Nanobody substitutions against a Rhodoferax DUF4254 protein

The target was the DUF4254 domain-containing protein from Rhodoferax sp.

Target sequence: MQATADDISAFEAAKDCLAYWIDIHNGMIADECGAPMPDIDLLASLRSERSKLARLRAALHISDSAEIARVLGEYGEMLSVWRDQHHPLAA

Starting nanobody, numbered sequentially: QVQLVESGGGLVQAGGSLRLSCAASERAFSKFNMGWFRQAPGKEREFVAAISWLLGSTDYADSVKGRFTISRDNNKNTISLQMNSLKPEDTAVYYCAATYSLDLTSLLGGDLHWGQGTQVTVSS

Predicted starting complex, target first:
């Protein structure tokens, strides 16, 4: 099966979305490590989720269009909501 | 350590309603999927309902669908379980539970943080 320009775009967008979620987790881990009384169980869970995201990103193949669409739909929706919650309100 | 405190349990007649609440610390509430489990005497603890931290997505055990509603109140850092059309079979200790994940499947198979439980008794 030949990859189209749209297929390449979707694949790159899915990988970028997962990379954004990995970076968000890096930030949450750093914030918790810097807290006065870090929650060890939360840190373990954040690190575990970051690892799952990294494995998903590494396993993603350009030929698996269903998985690419699933990642864009699910992780993209979550990313949009997360950004809205962390986006300063326009004056 | 995350701390979860349940309230709202009690005795109610069959067909009645009851609302449970679970309070969490700000960090636990803002980053944890949360839910309710219950345990009747002589039985294993079973899943009742869950709500996700980011999307607010919900899931319910088949036995409570249509009768119970889970919700979250970000102003009070609480989740609630509205229990309608209660049956004697709903009698149990109800436990609040929490864990971090991007989706709800973690509440079904992950390491959970537990509250102390609140007794619900439904008399016939």
């Amino acid at each position: 099966m030949q990859a189209t320009a749209d297929d390449i775009s979707a694949f790159e967008a899915a990988k970028d979305c997962l990379a954004y979620w990995i970076d968000i987790h890096n930030g949450m881990i750093a914030d918790e490590c810097g807290a006065p009384m870090p929650d060890i169980d939360l840190l373990a869970s954040l690190r575990s989720e970051r690892s799952k995201l990294a494995r998903l990103r590494a396993a993603l193949h350009i030929s698996d269009s269903a998985e690419i669409a699933r990642v864009l739909g699910e992780y993209g929706e979550m990313l949009s909501v997360w950004r809205d919650q962390h986006h300063p309100l326009a004056a | 350590q995350v701390q979860l405190v349940e309230s709202g349990g009690g005795l109610v007649q069959a067909g009645g309603s009851l609302r449970l609440s679970c309070a969490a610390s700000e960090r636990a509430f803002s980053k944890f999927n949360m839910g309710w489990f219950r345990q009747a005497p002589g039985k294993e603890r079973e899943f009742v309902a869950a709500i996700s931290w980011l999307l607010g997505s919900t899931d319910y055990a088949d036995s409570v669908k249509g009768r119970f509603t889970i919700s979250r109140d970000n102003n009070k850092n609480t989740i609630s379980l509205q229990m309608n059309s209660l049956k004697p079979e709903d009698t149990a200790v109800y436990y609040c539970a929490a864990t971090y994940s991007l989706d709800l499947t973690s509440l079904l198979g992950g390491d959970l943080h537990w509250g102390q439980g609140t007794q619900v008794t439904v008399s016939s």

All structures and outcomes here were predicted by computation, and none was measured.

1. L55V with L102Y was predicted to be strongly deleterious relative to the starting design, which remained the reference. In the binder, CDR2 L55 had rested against target E77, M78 and V81, and CDR3 L102 among target W21, H25, E49, L53, Y75 and M78. The mutant could not be placed reliably. Tyrosine may have crowded that largely hydrophobic site, or valine may have reached less far than leucine.

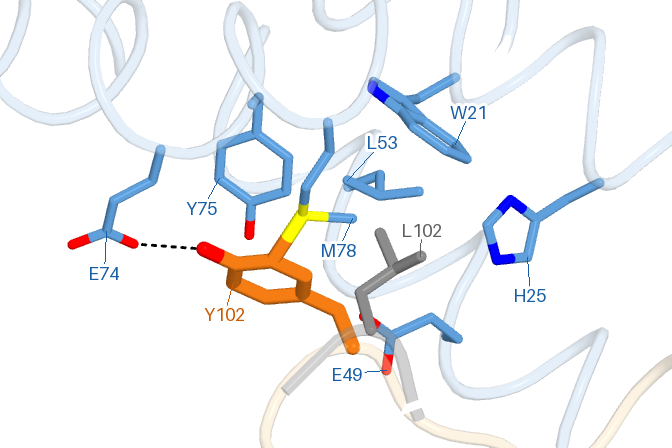
L102Y, with the old side chain gray, the new one orange, and target residues including W21, L53 and Y75 blue. Dashes in these pictures mark polar contacts in a single prediction; a bond that most other predictions lack is treated as absent in the text.

2. L55W with S101D was predicted to destabilize the complex greatly. No dependable binding mode emerged. Binder S101 had grazed target E49, so aspartate may have brought like charges together, while tryptophan may have been too large for the site of binder L55.

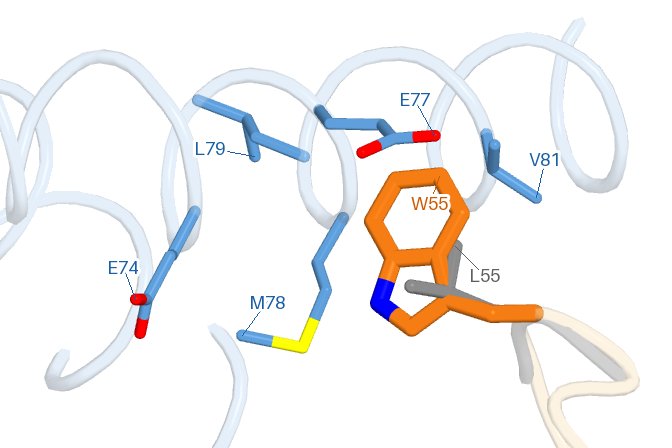
L55W overlaid on the reference pose, near target E77, M78 and V81.

3. K31F with L108N was predicted to be harmful. In CDR1, binder K31 had lain against target M28 and L42, whereas phenylalanine met only M28. Binder position 108 had no lasting contact before or after, so losing L42 was a plausible but unisolated cause.

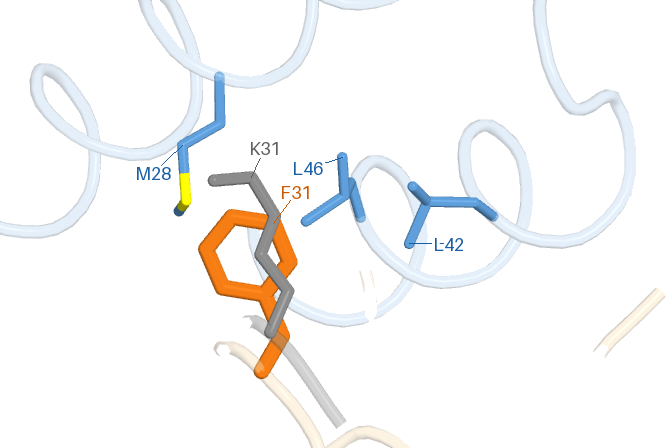
K31F beside target M28, L42 and L46.

4. F29A with T99S was predicted to be beneficial, and this mutant became the reference. Neither binder position, in CDR1 and CDR3 respectively, touched the target consistently in either design. The contacts did not explain the gain, though smaller side chains might have let the loops settle differently.

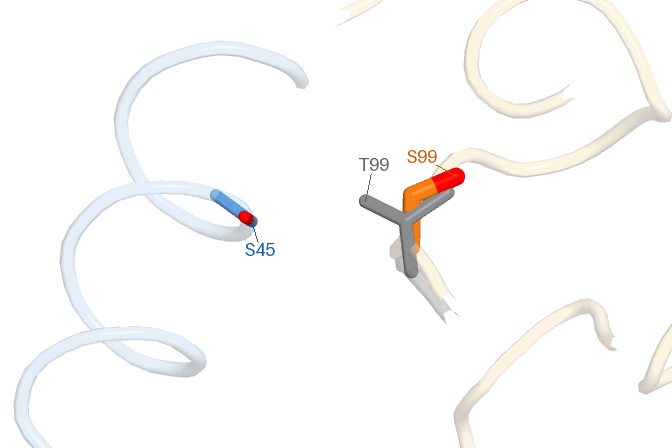
T99S near target S45.

5. F32L with L107M was predicted to be helpful, and both were carried forward. Binder F32 had leaned on target L42, which the smaller leucine only brushed, and binder position 107 stayed without a regular partner. No new contact accounted for the improvement.

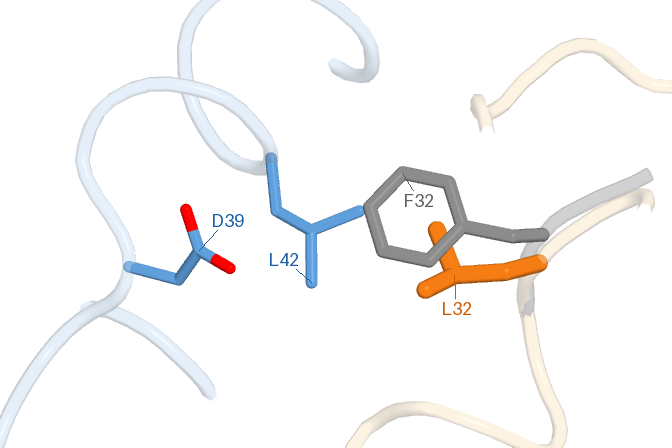
F32L with target D39 and L42.

6. R27K with L54W was predicted to be very harmful. Binder R27 had formed a salt bridge with target E32, and binder L54 had nestled among target W21, M78, V81 and W82. The mutant's placement was uncertain. Lysine kept the charge with less reach, while tryptophan may have overfilled the hydrophobic patch.

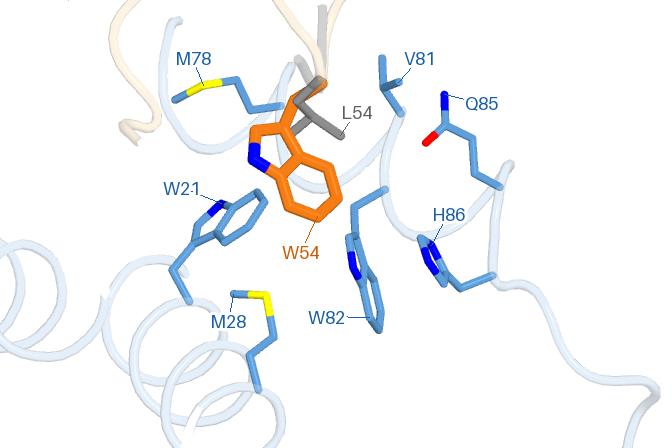
L54W among target W21, M78, V81 and W82.

7. L54Y with L55Q was predicted to be highly deleterious. The two binder leucines had covered a mostly nonpolar surface around target M78 and V81. The model settled on no clear pose, possibly because burying a hydroxyl and an amide is costly without hydrogen-bond partners.

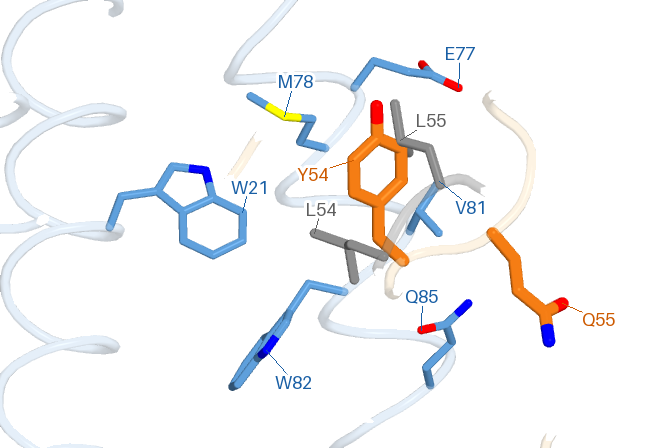
L54Y and L55Q near target W21, E77, M78, V81 and W82.

8. L54I with L55F was predicted to destabilize the complex severely. The leucines' contacts around target M78 and V81 gave way to an unresolved arrangement. Both replacements were hydrophobic, which suggested that this surface was sensitive to shape as well as polarity.

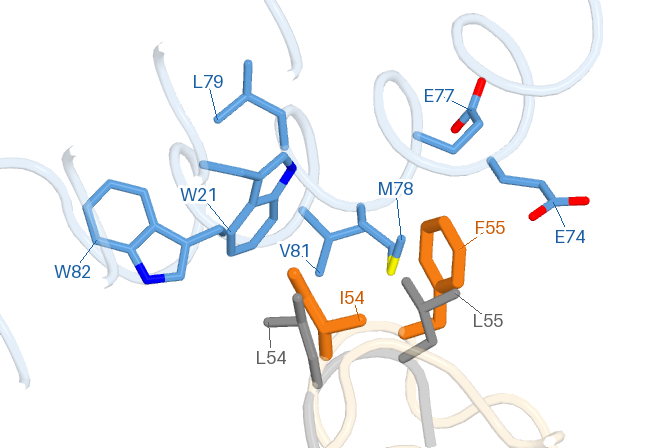
L54I and L55F beside target E77, M78, V81 and W82.

9. Y100N with L102H was predicted to be strongly harmful. Binder Y100 had hydrogen-bonded to target H25 and spread across L42, S45, L46 and E49. Binder L102 had occupied its hydrophobic site, with its backbone bonded to target E49. No trustworthy pose remained, probably because the polar replacements removed much of the packing surface of CDR3.

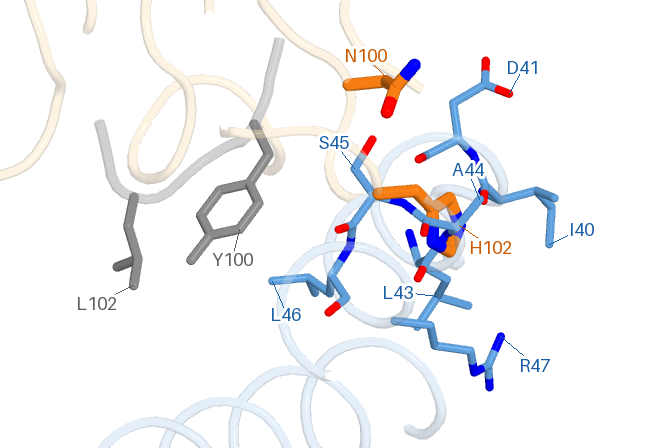
L102H and Y100N overlaid on the reference pose, with target D41, S45 and L46.

10. W53I with L54I was predicted to be markedly deleterious. Binder position 53 lost a faint contact with target W82, and I54 kept target M78 and V81 but lost W21 and W82. Binder Y100 also left target H25 and L46, and new hydrogen bonds to target D39 and E49 did not compensate. Isoleucine branches nearer the backbone than leucine and may have fitted poorly, although it was never tested alone.

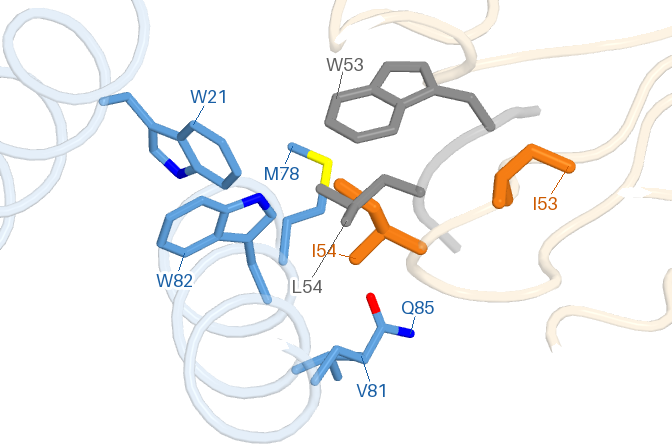
L54I and W53I with target W21, M78, V81 and W82.

11. S101G with L102A was predicted to destabilize the complex substantially. The binder's position on the target became unclear. Alanine probably left a gap where leucine had reached target W21, L53, Y75 and M78, and glycine may have loosened the loop beside target E49.

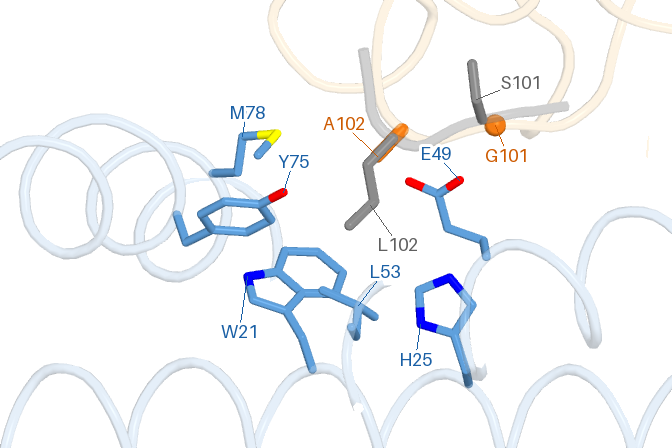
L102A and S101G overlaid on the reference pose, near target W21, E49, L53 and Y75.

12. L55H with S101R was predicted to be highly harmful. Without a credible pose, the cause could only be inferred. Histidine may have matched target M78 and V81 less well than leucine, and arginine, despite a charge complementary to target E49, may have lacked room where serine had sat.

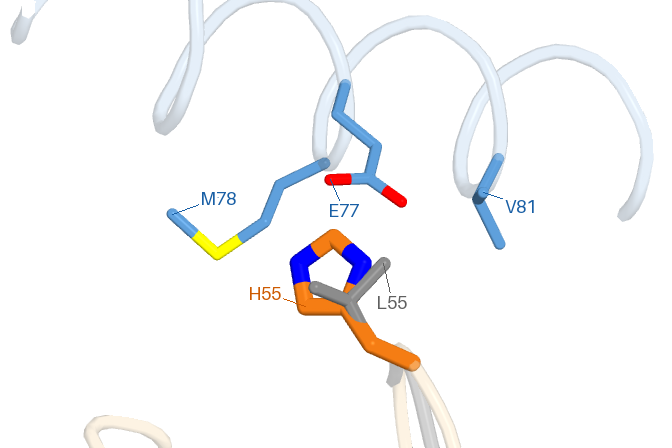
L55H overlaid on the reference pose, beside target E77, M78 and V81.

13. E26D with L102Y was predicted to be severely deleterious. Binder E26 had held no stable contact, whereas L102 had been surrounded by target residues, and the mutant's orientation was undetermined. Tyrosine had now fared badly alongside two different substitutions, strengthening the suspicion that it did not fit between target W21 and Y75.

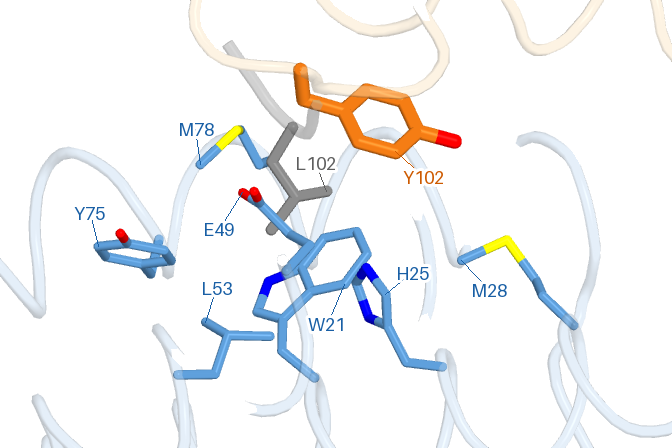
L102Y overlaid on the reference pose, among target W21, H25, L53 and Y75.

14. A28Y with L54N was predicted to destabilize the complex strongly. Binder Y28 reached target M28 and L42, where alanine had only skimmed L42, but binder N54 lost target W21 and W82. The nanobody shifted: its W53 moved onto target W21 and M78, its L55 left M78 and V81, and its Y100 lost the hydrogen bond to H25. Polar asparagine seemed ill suited to the patch lined by the target's tryptophans.

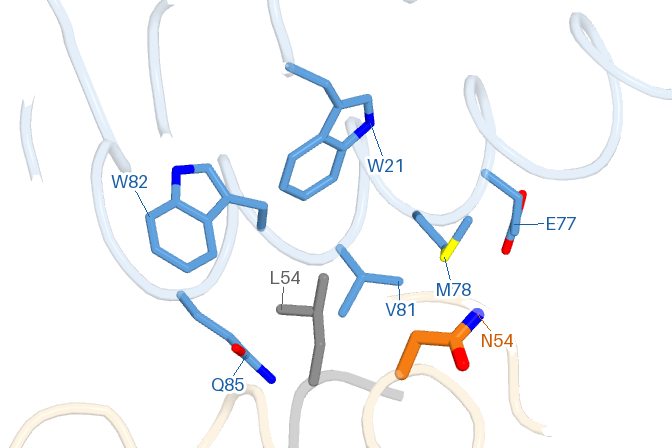
L54N near target W21, M78, V81 and W82.

15. K31P with S52N was predicted to stabilize the complex, giving a new reference. Proline gave up the lysine's contact with target M28, while binder N52 lightly met target M78, which serine had not. The backbones of binder Q1 and V2 gained hydrogen bonds to target D39, and binder R27 reached target L42. Meanwhile binder L55 lost target V81, and binder Y100 lost target H25. Proline may have favored a useful CDR1 shape, but the two effects were not separated.

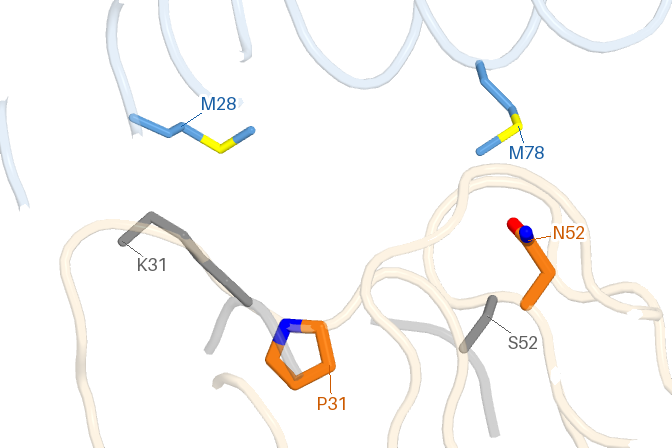
K31P and S52N with target M28 and M78.

16. S30N with W53L was predicted to be beneficial, and both joined the reference. Neither position engaged the target persistently before or after, so the effect was presumably indirect. Binder A28 gained a backbone hydrogen bond to target E32, while binder Q1 lost its bond to target D39 and binder L54 parted from target W21.

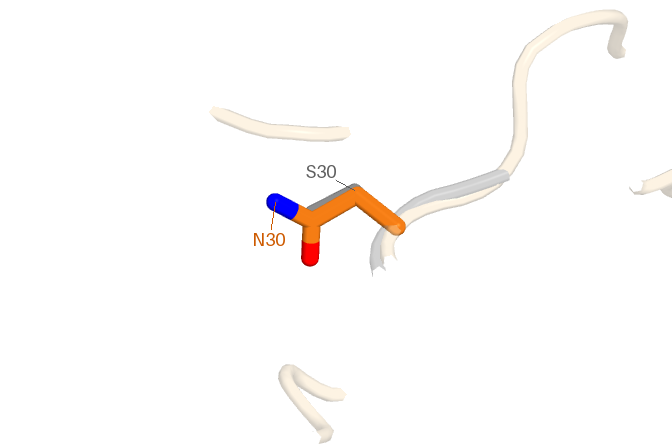
S30N, with no target residue close enough to be drawn.

17. A29K with N52I was predicted to be very harmful, leaving the reference unchanged. Binder A29 had by then come to rest against target M28 and L46, and binder N52 lay at the edge of target M78. The mutant yielded no convincing complex. A long, charged lysine probably suited that nonpolar spot poorly, though isoleucine may also have contributed.

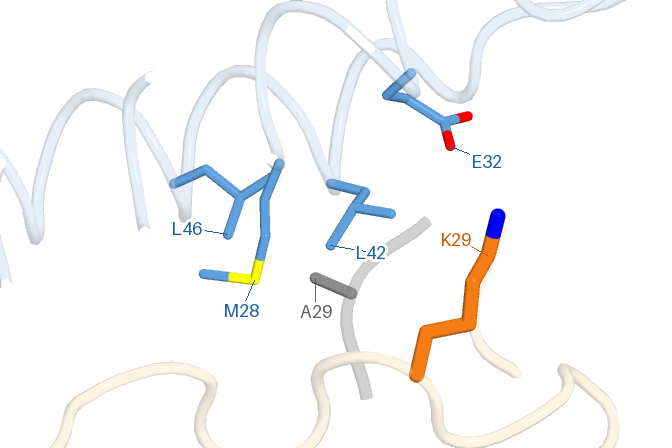
A29K beside target M28, E32, L42 and L46.

The best design was mutant 16, which was predicted to be far better than the start and had a confidently modelled interface. It carried F29A, S30N, K31P, F32L, S52N, W53L, T99S and L107M.

Final sequence: QVQLVESGGGLVQAGGSLRLSCAASERAANPLNMGWFRQAPGKEREFVAAINLLLGSTDYADSVKGRFTISRDNNKNTISLQMNSLKPEDTAVYYCAASYSLDLTSMLGGDLHWGQGTQVTVSS

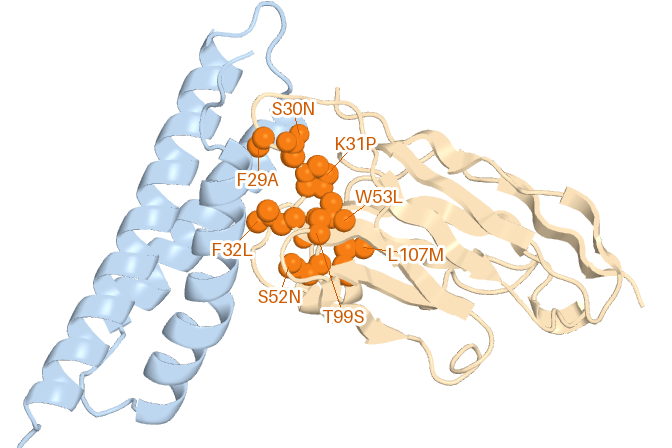
The whole final complex, with the target pale blue, the binder pale orange and side chains that differ from the start as orange spheres.

The predictions favored leucine at binder positions 54, 55 and 102, against a largely hydrophobic surface of the target's helices. In the final model, L54 met target M78, V81 and W82, L55 met E77 and M78, and L102 met W21, E49, L53, Y75 and M78. Beside them, the binder's aromatic Y100 covered target L42, S45 and L46, and its small A29 fitted against M28 and L46.

Polar contacts surrounded this core. Binder R27 formed a salt bridge with target E32, binder S101 hydrogen-bonded to target E49 and K52, and binder H113 to target S45. Binder D103 paired with target K52 and R70 despite the nearby like charge of E74. Binder positions 103 and 113 were never varied, so their preferences remained untested.

On these predictions, the changes to avoid were larger, smaller, differently branched or polar residues at the three leucines, and probably charges at binder positions 29 and 101, with the caveat that substitutions always came in pairs. The favored designs kept the core residues and adjusted nearby loop positions that had little or no direct contact with the target.